Client: A phenylalanine in a loop near the N-terminus stands out at this site. The target is a bacterial DUF427 domain-containing protein, and the binder is a nanobody.

Target: MAEHGGFSNEDHPITVEPTGRPVRVEVDGRRIAETTSASTLREAGYPPVHYVPLTDVDPALLRRSETTTYCPFKGTASYYDLVPEGGTVLTDAVWAYEEPYPGVAAIAGLVAFDPARVRTEPVGG

Starting nanobody: QLQLVESGGGLVQAGGSMRLSCAASRNIELYLMGWHRQAPGKQRELVAKINGGGTNYADSVKGRFTISRDNTKNTVYLQMNSLKVEDTAVYYCAAIYYPRGALYWGQGTQVTVSS

How do they meet?

Consultant: That phenylalanine is target F7, numbering each chain sequentially rather than by antibody convention. Binder L32, H36, L46, A94, I96 and L103 surround it. CDR1 and CDR2 meet target Y46, while CDR3 also reaches target Y70, Y79 and W95. All structures and binding outcomes here are computational predictions, and none comes from an assay.

Client: What does G52L in CDR2 do?

Consultant: The candidate is more likely to bind, by the model, and becomes the parent for further changes. Glycine offers target Y46 a backbone hydrogen bond, whereas leucine lays a side chain against it. Covering that aromatic ring probably helps. Binder Y98 also gains a hydrogen bond to target E43.

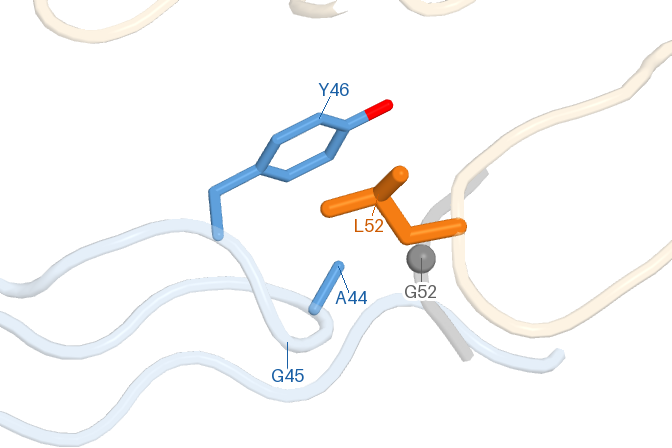
G52L is shown with the old residue gray, the new one orange, and target A44, G45 and Y46 blue. In every panel, a dashed line is a polar contact in that particular model; a bond that most other predictions lack is treated as absent in the text.

Client: And R100P in CDR3?

Consultant: Predicted binding becomes more likely, so this is the new parent. Arginine's hydrogen bond and packing with target Y79 go, but proline keeps the contact with target W95 and the backbone bond to target Y97, adding one to target K74. A compact, nonpolar residue may suit this aromatic patch better than a long, charged one.

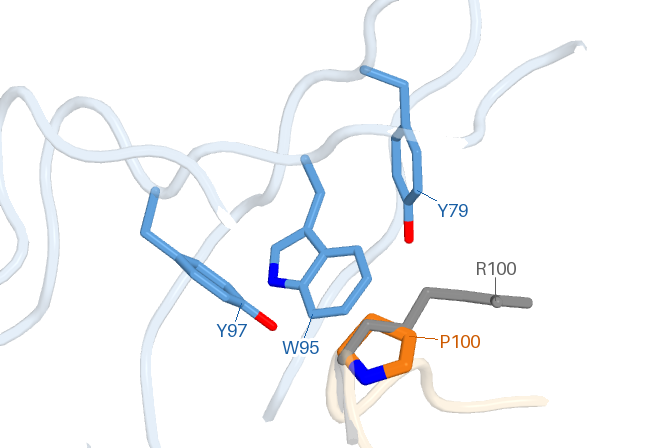
R100P sits beside target Y79, W95 and Y97.

Client: What about L30W in CDR1?

Consultant: The model finds it about as likely to bind, and the parent stays. Leucine only grazes target Y46, while tryptophan rests against target Y46 and P47. Binder L32 loses its backbone bond to that tyrosine, however, which may cancel the gain.

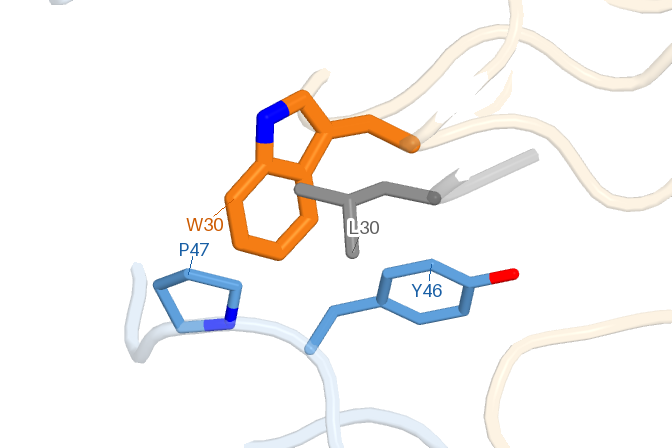
L30W appears with target Y46 and P47.

Client: How does N51Y in CDR2 fare?

Consultant: The computed likelihood of binding hardly moves, so asparagine stays. Tyrosine turns a marginal touch on target Y46 into packing against target A44 and Y46, and binder K49 gains a salt bridge to target D11. The added contacts bring no evident benefit.

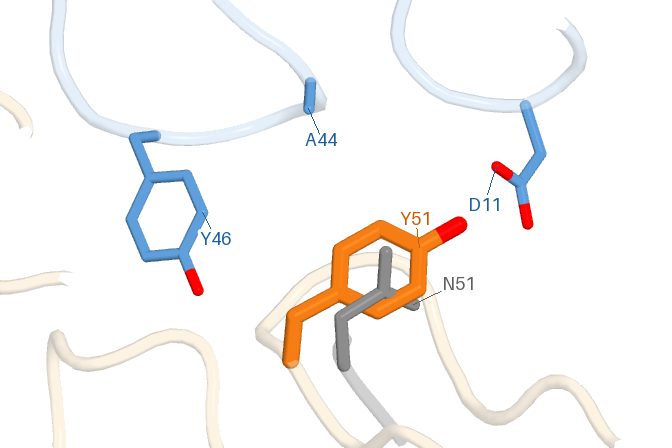
N51Y is drawn with target D11, A44 and Y46.

Client: What happens with P99A in CDR3?

Consultant: This candidate is predicted to be more likely to bind and takes over as parent. Alanine touches target W95 and P115, as proline does. Elsewhere, binder L30 and N51 settle against target P47 and Y46, while binder Y98 loses hydrogen bonds to target H12 and E43. Removing proline's constraint may let the loop seat differently.

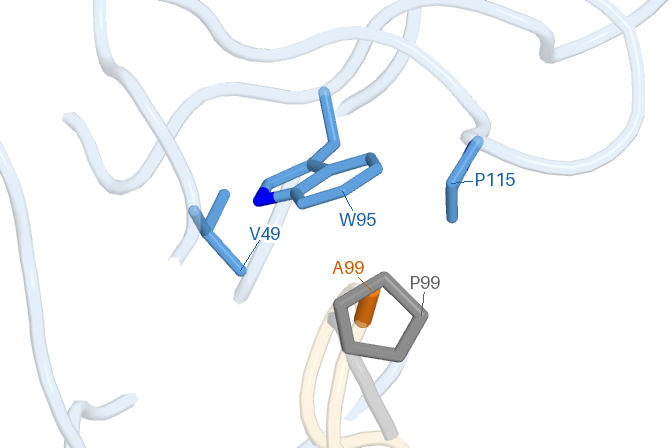
P99A lies near target V49, W95 and P115.

Client: And I96V, earlier in that loop?

Consultant: It is neither more nor less likely to bind, by the model, and is set aside. Valine is a carbon shorter but still reaches target F7, P72 and F73, so that carbon seems dispensable.

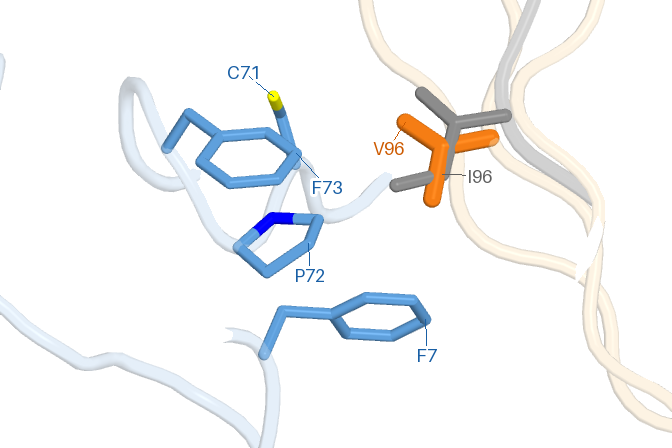
I96V is shown among target F7, C71, P72 and F73.

Client: What about G101R and L103F together in CDR3?

Consultant: The pair is far less likely to bind in the prediction and is dropped. In the parent, G101 skims the target around C71 and P72, while L103 contacts target F7, Y70 and P72 and pairs backbones with that tyrosine. The candidate cannot be placed reliably. Crowding is plausible, but neither change can be singled out.

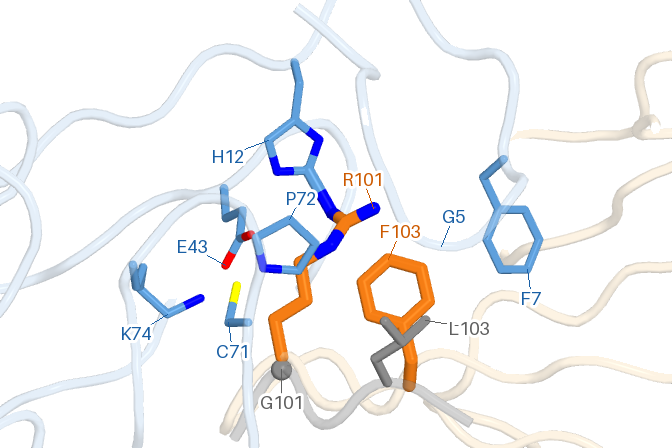
G101R and L103F appear with target residues including F7, C71, P72 and K74.

Client: How about Y98W, also in CDR3?

Consultant: Binding is less likely, by the model, so tyrosine stays. Tryptophan keeps the contacts with target Y46, P47 and V49 and adds target P115. But binder H36 and K49 lose hydrogen bonds to the target backbone at G6 and E10, suggesting that the larger ring disturbs the wider fit.

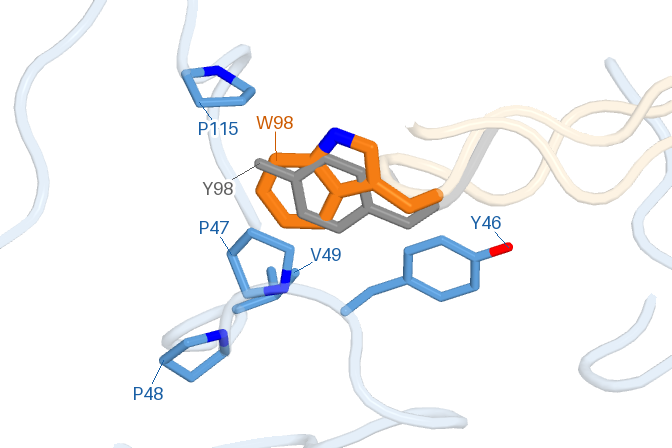
Y98W is drawn beside target Y46, P47, V49 and P115.

Client: What does P100V do?

Consultant: The predicted chance of binding is much the same, and the parent keeps proline. Valine loses contact with target Y79 but retains target W95 and the backbone bond to target Y97. Proline's ring therefore seems unnecessary, and being compact and nonpolar may suffice.

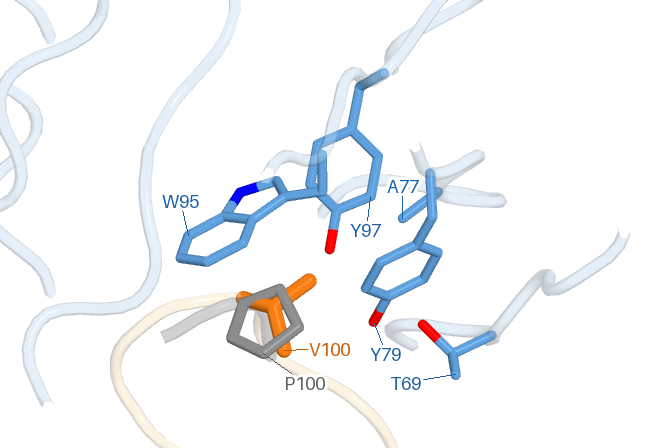
P100V appears near target Y79, W95 and Y97.

Client: And N56D in CDR2 with A102V in CDR3?

Consultant: The model makes this candidate less likely to bind, so neither is kept. Asparagine hydrogen-bonds to target D11, whereas aspartate puts a negative charge beside that acidic residue. Valine touches target T69 just as alanine does. Repulsion is the likelier cause, though the changes are not separated.

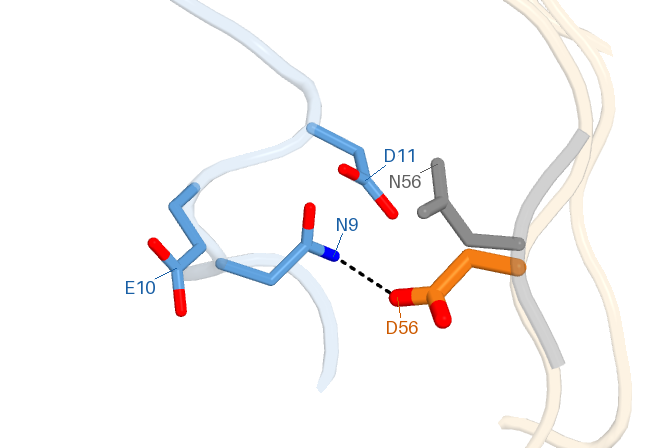
N56D is shown with target N9, E10 and D11.

Client: What about L103Y alone?

Consultant: It is far less likely to bind, by the model, and leucine remains. Tyrosine still meets target F7 and P72 and adds a hydrogen bond to the backbone of target G5, but loses both packing and backbone pairing with target Y70. The ring probably cannot fit while that pairing holds.

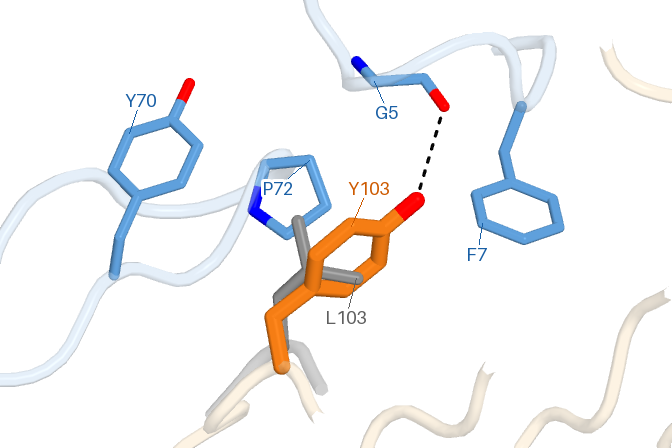
L103Y sits among target G5, F7, Y70 and P72.

Client: And G101Y?

Consultant: Predicted binding becomes far less likely, so glycine stays. Where glycine makes only glancing contact, tyrosine presses against target C71 and P72, and the nanobody shifts. Binder L30 and L32 lose hold of target P47 and F73. There seems to be no room for a large side chain here.

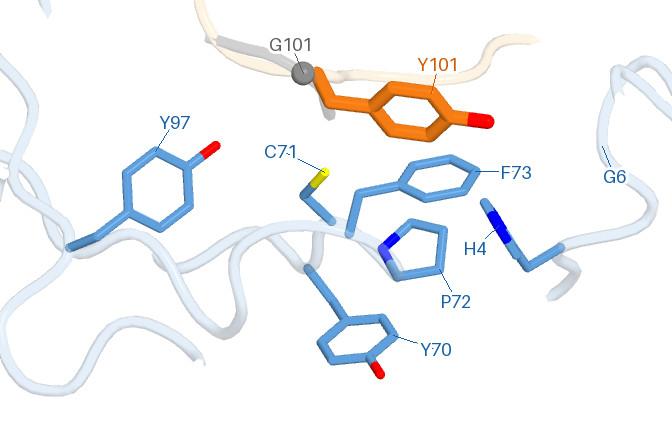
G101Y is drawn with target residues including Y70, C71, P72 and F73.

Client: How does N51G combined with I96V fare?

Consultant: Together they are more likely to bind, by the model, and both enter the parent. Glycine gives up asparagine's backbone-directed bond to target D11 and most contact with target Y46. Valine keeps target F7 and P72 but loses F73. Meanwhile, binder L46 and K49 close on target F7, and binder L52 gains a backbone bond to target Y46. Since I96V alone is neutral, glycine may be what permits this fit, perhaps with valine's help.

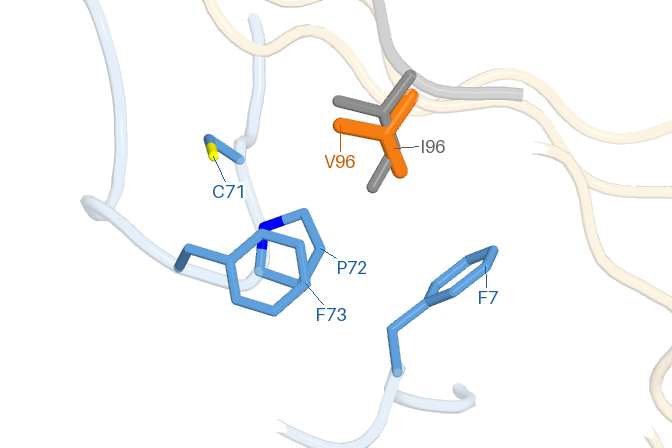
I96V appears beside target F7, C71, P72 and F73.

Client: What does G51F do from there?

Consultant: The candidate is computed to be less likely to bind, and glycine is retained. Phenylalanine makes fuller contact with target Y46, but binder L46 and K49 come away from target F7. As with tyrosine here, extra local packing buys nothing, and it may undo the fit glycine allows.

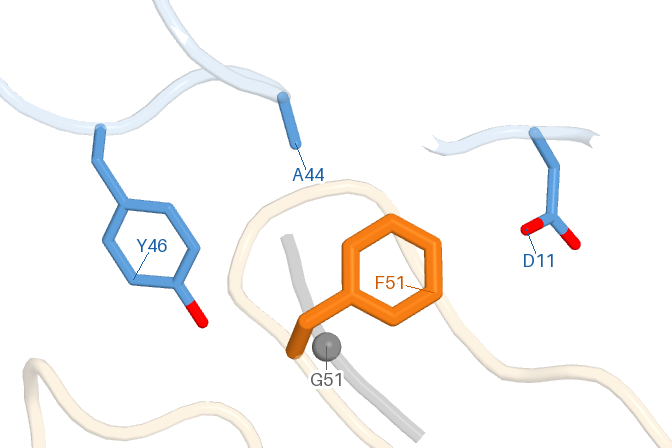
G51F is shown near target D11, A44 and Y46.

Client: And G34S in CDR1?

Consultant: Binding is about equally likely in the model, leaving the parent unchanged. Serine, like glycine, only brushes target F7. Binder L32 and L46 lose contact with that ring, and the contacts don't explain why this is tolerated.

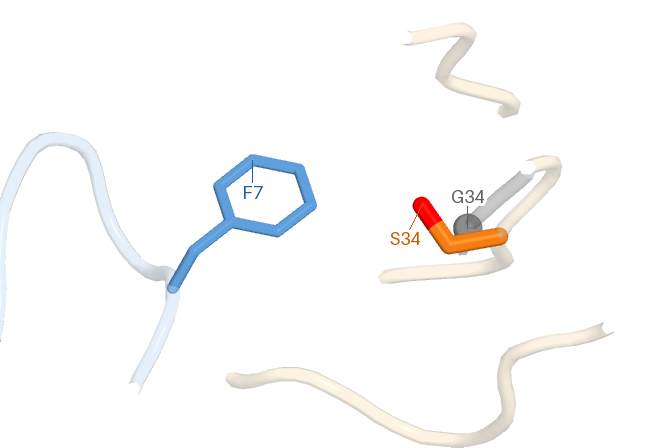
G34S is drawn next to target F7.

Client: What about L30V in the same loop?

Consultant: By the model, it is less likely to bind, so leucine stays. Leucine in this parent reaches target P47, whereas valine lies against target Y46. The tolerated tryptophan also reaches that proline, so length may matter.

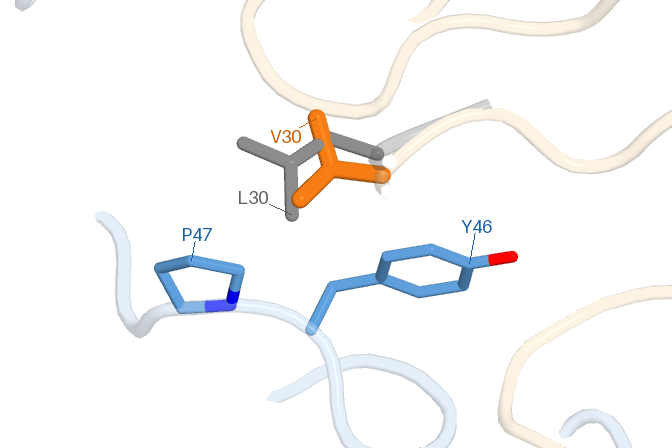
L30V appears alongside target Y46 and P47.

Client: Which candidate comes out best overall?

Consultant: The one carrying N51G, G52L, I96V, P99A and R100P. It is predicted to be far more likely to bind than the start, with a confidently modelled interface.

Its sequence: QLQLVESGGGLVQAGGSMRLSCAASRNIELYLMGWHRQAPGKQRELVAKIGLGGTNYADSVKGRFTISRDNTKNTVYLQMNSLKVEDTAVYYCAAVYYAPGALYWGQGTQVTVSS

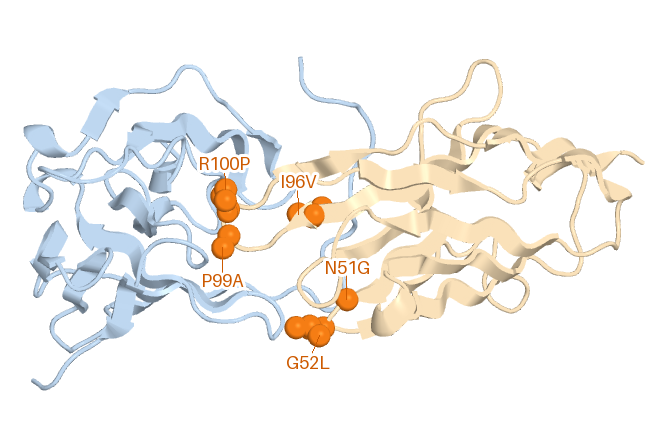
The final complex shows the target in pale blue and the binder in pale orange, with the changed side chains as orange spheres.

Client: So what does this target want from a binder?

Consultant: The predictions favor enclosing target F7 with binder L32, H36, L46, K49, A94 and an aliphatic residue at 96. Around target Y46 and P47, they favor binder L52 and Y98, a long hydrophobic side chain at 30, and backbone hydrogen bonds from 31, 32 and 52. Binder G51 does well alongside V96. Against target W95, they prefer binder A99 and a compact, nonpolar residue at 100.

Above all, they favor keeping binder G101 and L103, with the leucine's backbone paired to target Y70. Avoid bulk at binder 101, aromatic rings at 103, tryptophan at 98 and probably negative charge at 56, where neutral asparagine hydrogen-bonds to the target's acidic E10 and D11.